The binder covers a mostly helical face of the Mos1 transposase HTH domain-containing protein from Pterygota, where aromatic and aliphatic side chains form a patch bordered by charged residues. The starting design is a 92-residue minibinder. Every structure and outcome below is computed, and none comes from a binding measurement.

Target: MERTLEQRYAIKFCIKLQKTAKETFDLLTQAFKDDCLSYSKVKKWHKSFKEGREEVADEARSGRPSTSRTDDKVTRVRDLLNKDRRMSVRLMSEQLNLPKTDVHRIVSEDLAM

Starting binder: QRRLFRRFEDEDEDDEDDEDDGEITENQKRLWRQLADELKQQLRAQGNPANEEAIEFLEEVGQAFLNNPRATRRAFRRFMRFLRRVLRQLAQ

Predicted structure:
Amino acid sequence: MERTLEQRYAIKFCIKLQKTAKETFDLLTQAFKDDCLSYSKVKKWHKSFKEGREEVADEARSGRPSTSRTDDKVTRVRDLLNKDRRMSVRLMSEQLNLPKTDVHRIVSEDLAM
Amino acid sequence: QRRLFRRFEDEDEDDEDDEDDGEITENQKRLWRQLADELKQQLRAQGNPANEEAIEFLEEVGQAFLNNPRATRRAFRRFMRFLRRVLRQLAQ
Repeated sequence: MERTLEQRYAIKFCIKLQKTAKETFDLLTQAFKDDCLSYSKVKKWHKSFKEGREEVADEARSGRPSTSRTDDKVTRVRDLLNKDRRMSVRLMSEQLNLPKTDVHRIVSEDLAM
Repeated sequence: QRRLFRRFEDEDEDDEDDEDDGEITENQKRLWRQLADELKQQLRAQGNPANEEAIEFLEEVGQAFLNNPRATRRAFRRFMRFLRRVLRQLAQ
């Protein structure tokens, strides 16, 4: 259940080592693989810690499970890749009318590509 | 056609350990201490004063895991795997 907690510790450690958000994400991807936070979330935590947030553990008060139709987006991306396995992120973004960052995240995060 | 084989040929050496979700073992605590000591040594050898804050934080994280009754072998193992990646970068 505290899966994201250990990744938040890792992000803050990377900030202490003066690593960029991208360097931090690369390390997290290698270590946490399928469970790795999205790049969007890593950037958010990285920025928050850099701006002075001290607390790594978070309370459950946020309670925002809203992935704003992410499941539907994941299904649409998966179905498109099943039809054409070599489709680029840019082309999928155009055909699905989704931001490239959403498509890239879905491919790398949810489909483990 | 791209060289798909190269995408699959990476890291094989850190990919074994127990799969249990039980409590952190004494052996894991010993391995943690060895890993943490190596990391501190490498960070201090770089001569960057900012690394002392990272070293202090590393100790705090270790205590947070070891004092957390909900910490599992798997979570701790994955965190140590992250630290080994950092150590590998430092040693190049």

The binder mainly uses helices 3 and 4 to cover target Y9, A10, F13, C14, L17, L27 and F32, with salt bridges to K16 and D35 at the edges. Each round makes substitutions in the reference, meaning the best binder so far, and is compared with it.

## Round 1: F65Y

F65Y leaves predicted binding about the same. The phenylalanine, on helix 3, lies against target E6, whereas the tyrosine rests on target Y9. Trading one neighbour for another seems to offer no advantage, and the starting design remains the reference.

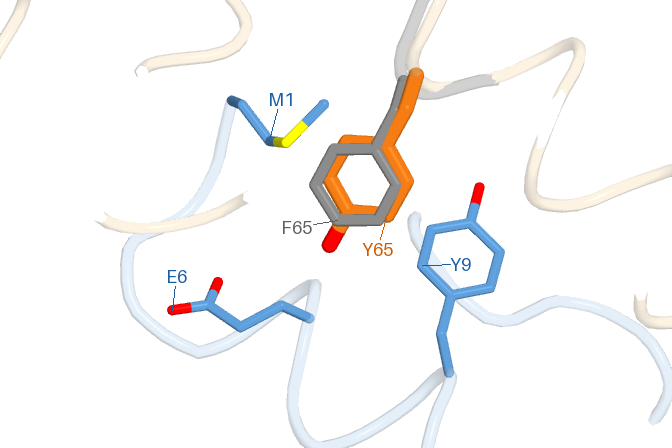
F65Y near target M1, E6 and Y9, with the old side chain in gray, the new one in orange and target residues in blue. Here and below, any dashes link polar atoms that lie close in one sampled model; the discussion ignores those that don't recur across predictions.

## Round 2: V86A

With V86A, predicted binding is weaker. Valine on helix 4 contacts target L27, which alanine hardly reaches. Binder L43 also loses target L17, and new salt bridges to target E2 and E6 do not compensate. Hydrophobic bulk probably matters here, so V86 stays.

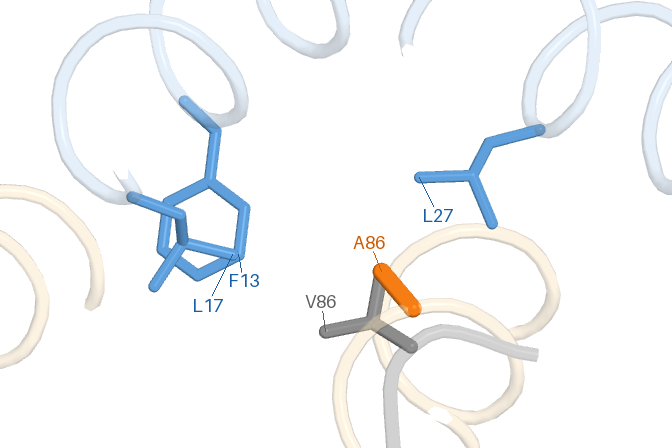
V86A with target F13, L17 and L27.

## Round 3: L43V/A54F/R78Y

L43V/A54F/R78Y gives a predicted loss and is dropped. On helix 2, the shorter V43 no longer reaches target L17. On helix 3, F54 touches the same target residues as alanine did: F13, K16 and L17. On helix 4, Y78 stays against target F32 but lacks arginine's hydrogen bond to its backbone. Any of the three could be responsible.

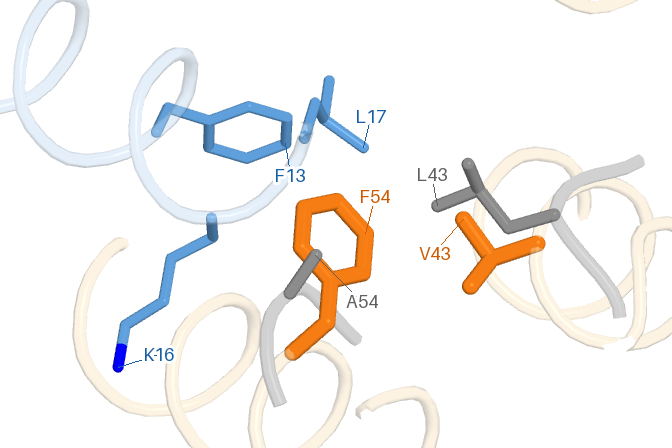
A54F and L43V beside target F13, K16 and L17.

## Round 4: F65M/R78Q/Q89E

F65M/R78Q/Q89E makes no real difference to predicted binding. M65 preserves the contact with target E6, and Q78 swaps the backbone hydrogen bond to target F32 for a bond to D35. Near the end of helix 4, E89 turns a hydrogen bond with target K19 into a salt bridge but leaves L27. These exchanges may cancel out, and the reference stands.

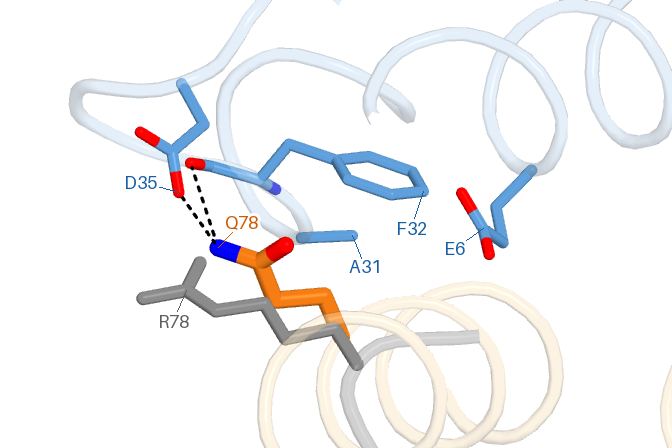
R78Q among target E6, A31, F32 and D35.

## Round 5: E53D

After E53D, predicted binding is essentially unchanged. Glutamate on helix 3 forms a salt bridge with target K16, while the shorter aspartate only grazes it. That suggests the bridge contributes little, as is common for ion pairs exposed to water.

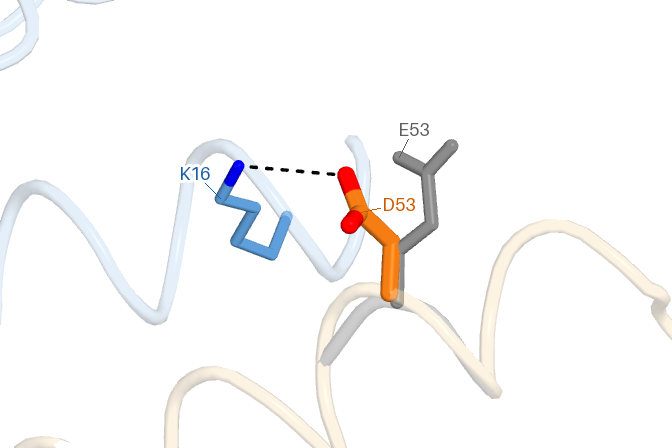
E53D and target K16, with the old binder laid onto the new pose.

## Round 6: E53Q/A64G/F82M

E53Q/A64G/F82M brings a predicted loss. Q53 gives up the salt bridge to target K16, and G64 on helix 3 loses alanine's faint contact with target Y9. The biggest change in contacts is on helix 4, where F82 spans target A10, F13, C14, L27 and F32, but methionine reaches only A10 and A31. This round alone cannot assign blame, and none of the substitutions is kept.

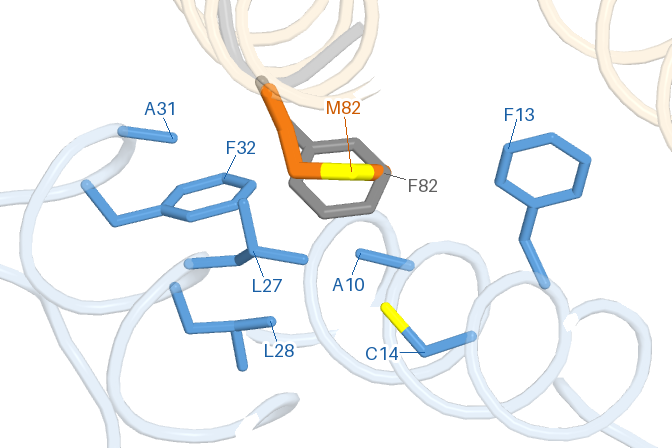
F82M facing target A10, F13, C14, L27, L28, A31 and F32.

## Round 7: F82I

Predicted binding is weaker with F82I. Isoleucine retains target A10, L27 and F32 and adds L28 and A31, but loses F13 and C14. Binder V86 and Q89 also come off target L27. A branched aliphatic side chain apparently cannot fill this site as the flat ring does.

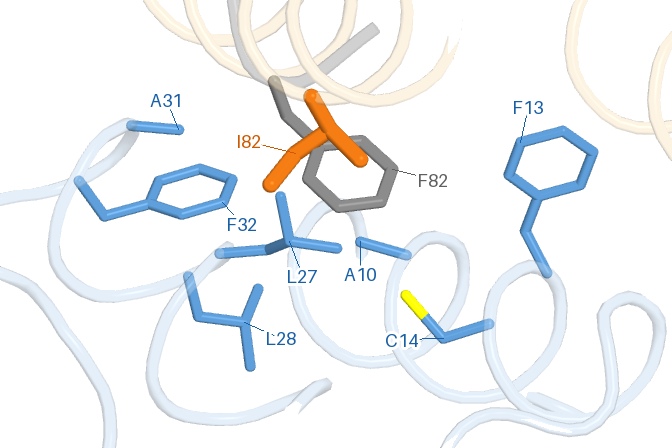
F82I within the site formed by target A10, F13, C14, L27, L28, A31 and F32.

## Round 8: F82M

F82M alone is a predicted loss, so it could account for round 6. Methionine again touches only target A10 and A31. Both replacements at this position lose target F13 and C14, which suggests that reaching them takes more than hydrophobicity. The reference keeps F82.

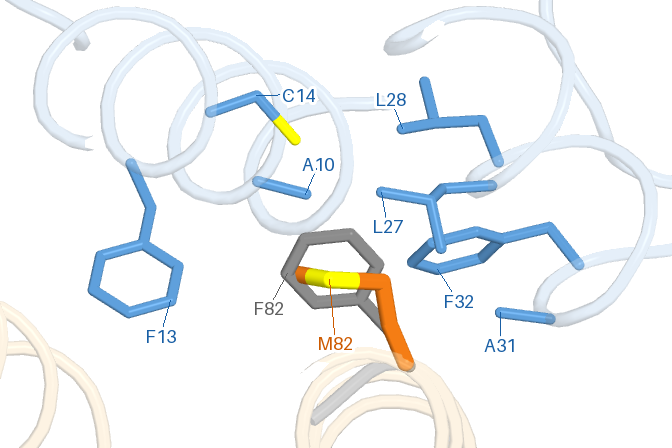
F82M with target A10, F13, C14, L27, L28, A31 and F32.

## Round 9: E53A/L58F/R81H

E53A/L58F/R81H comes out level with the reference in predicted binding and is not adopted. A53 loses the salt bridge to target K16, again with no evident cost. F58 on helix 3 takes over leucine's contact with target F13. H81 on helix 4 both touches target A31 and hydrogen-bonds to its backbone, as arginine did. Preserving those roles may be why the set is tolerated.

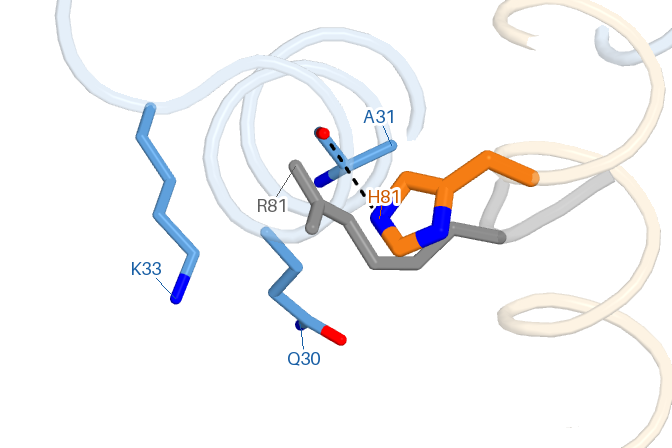
R81H next to target Q30, A31 and K33.

## Round 10: F57V

F57V produces a predicted gain. Phenylalanine on helix 3 lies across target Y9, K12, F13 and K16, and valine keeps all but Y9. Elsewhere, binder L43 meets target F13, E53 packs against K16, and loop residue D15 forms a salt bridge with K33, although binder F82 loses target F32. Perhaps the smaller side chain lets the surfaces settle together better. This design becomes the reference.

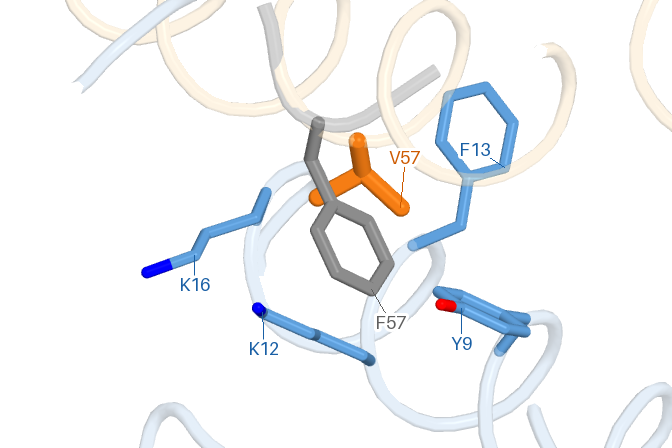
F57V against target Y9, K12, F13 and K16, with the old binder laid onto the new pose.

## Round 11: L43F/A54N/R81A

The result of L43F/A54N/R81A is a large predicted loss. F43 touches target L17 instead of F13, and N54 keeps L17 but loses F13 and K16. A81 gives up target A31 and K33, though it also removes a positive charge near that lysine. The binder shifts, and its salt bridges to target K16 and K33 break. Uncovering F13 and placing a polar amide on a hydrophobic patch are plausible causes, but neither is isolated. The set is discarded.

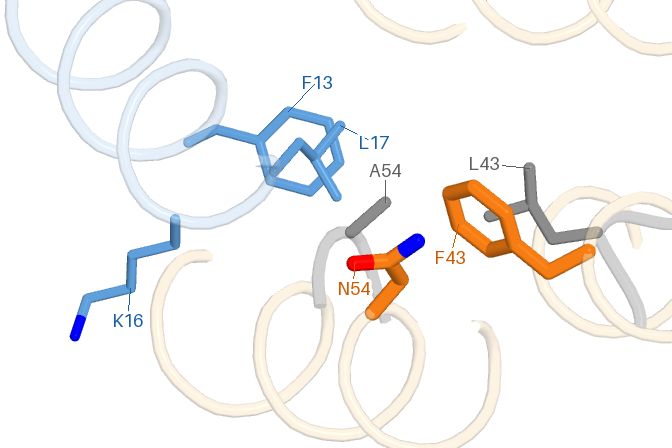
A54N and L43F near target F13, K16 and L17, with the old binder laid onto the new pose.

## Round 12: A64R

A64R has no appreciable effect on predicted binding. Alanine already touches target Y9 in this reference, and arginine adds a hydrogen bond to it. The cost of ordering a long, flexible side chain may offset that bond. The reference does not change.

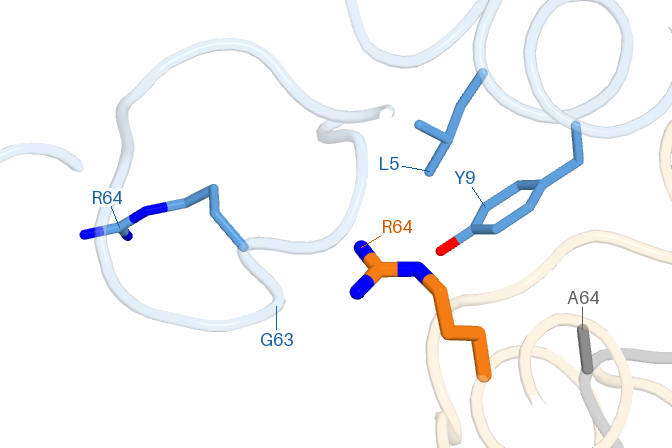
Binder substitution A64R with the target's L5, Y9, G63 and R64.

## Round 13: V61A

Predicted binding holds steady with V61A. Like valine, alanine on helix 3 contacts target Y9, so a methyl group seems sufficient here. The salt bridge from binder D15 to target K33 disappears without an evident penalty. V61 is retained.

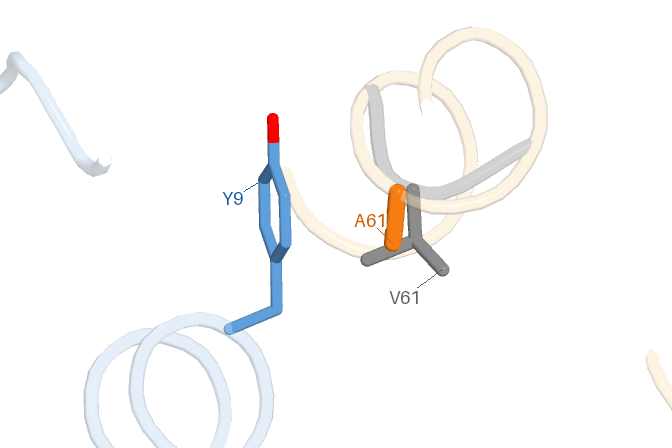
V61A beside target Y9.

## Round 14: A50G/A64R/A71M

With A50G/A64R/A71M, predicted binding is stronger. Position 50 on helix 3 is marginal: alanine brushes target K16 and Q18, and glycine only K16. R64 replaces packing on target Y9 with a hydrogen bond. In the loop before helix 4, M71 reaches target M1, where alanine had no stable partner. Binder F65 also gains target Y9, and F79 gains F32.

Since A64R alone was neutral, the gain probably needs at least one of the other substitutions. The new methionine contact is a candidate, but is not tested separately. All three enter the reference.

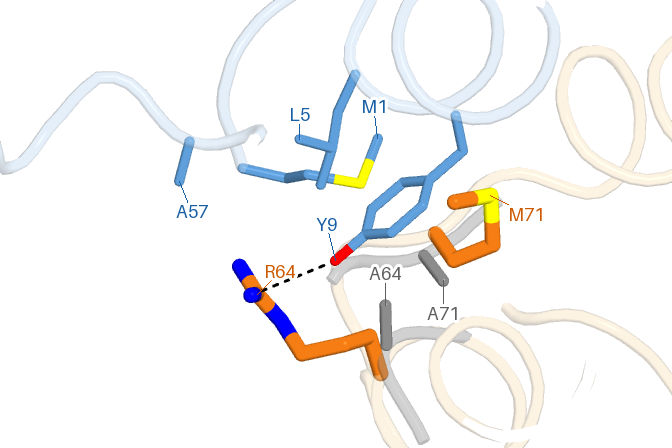
A64R and A71M with target M1, L5, Y9 and A57.

## Round 15: F65E

F65E yields neither a predicted gain nor a loss. Phenylalanine contacts target E6 and Y9, while glutamate leaves E6 and both touches and hydrogen-bonds to Y9. Binder E60 and R64 lose their own bonds to that tyrosine, so the new bond may simply replace them. F65 stays.

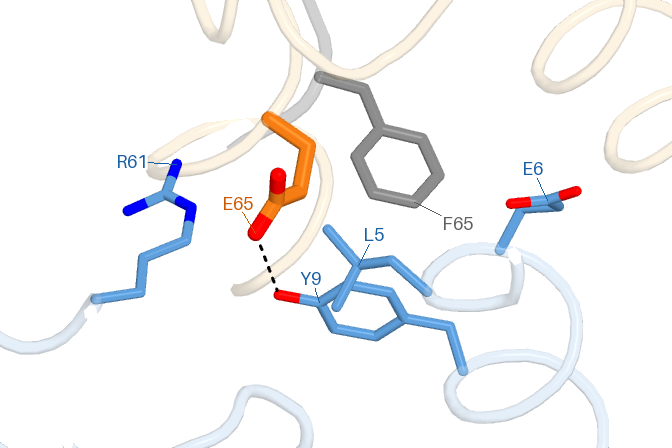
F65E with the target's L5, E6, Y9 and R61.

## Round 16: E53D

On this reference, E53D again leaves predicted binding much as it was. Aspartate still rests against target K16 but loses glutamate's salt bridge, supporting the idea that this pair is dispensable. The substitution is not carried forward.

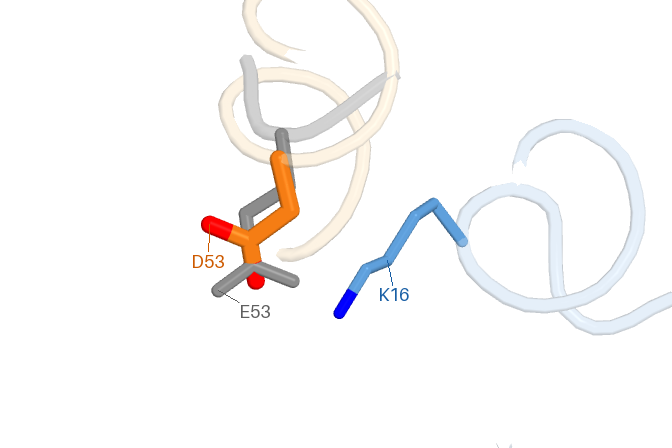
E53D alongside target K16.

## What the target wants

The best design is the one from round 14. It carries A50G/F57V/A64R/A71M and shows a large predicted gain over the start, with a confidently modelled interface.

Final binder: QRRLFRRFEDEDEDDEDDEDDGEITENQKRLWRQLADELKQQLRAQGNPGNEEAIEVLEEVGQRFLNNPRMTRRAFRRFMRFLRRVLRQLAQ

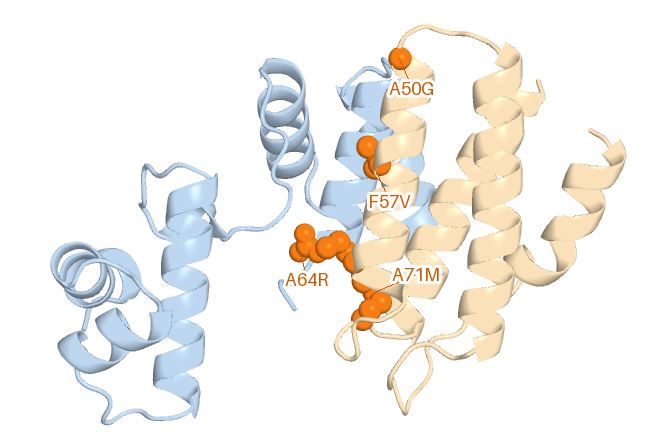
The final complex, with the target in pale blue, the binder in pale orange and side chains that differ from the start as orange spheres.

The predictions favor close hydrophobic coverage of target F13 and its neighbours. The clearest preferences in the binder are phenylalanine at 82, reaching target A10, F13, C14 and L27, valine over alanine at 86, and valine over phenylalanine at 57. Binder L43, A54, L58 and L83 also surround target F13, while F79 covers E6, Y9, A10 and F32, though none of these is tested alone. G50, R64 and M71 are favored as a set.

The edges look more forgiving. Binder position 65 accepts aromatic or acidic side chains, 61 accepts alanine, and 53 does not appear to need its salt bridge. Extra polar bonds are no guarantee of a predicted gain. The changes to avoid are an aliphatic residue at 82, alanine at 86, and the combinations that alter 43 and 54 together, L43V/A54F/R78Y and especially L43F/A54N/R81A.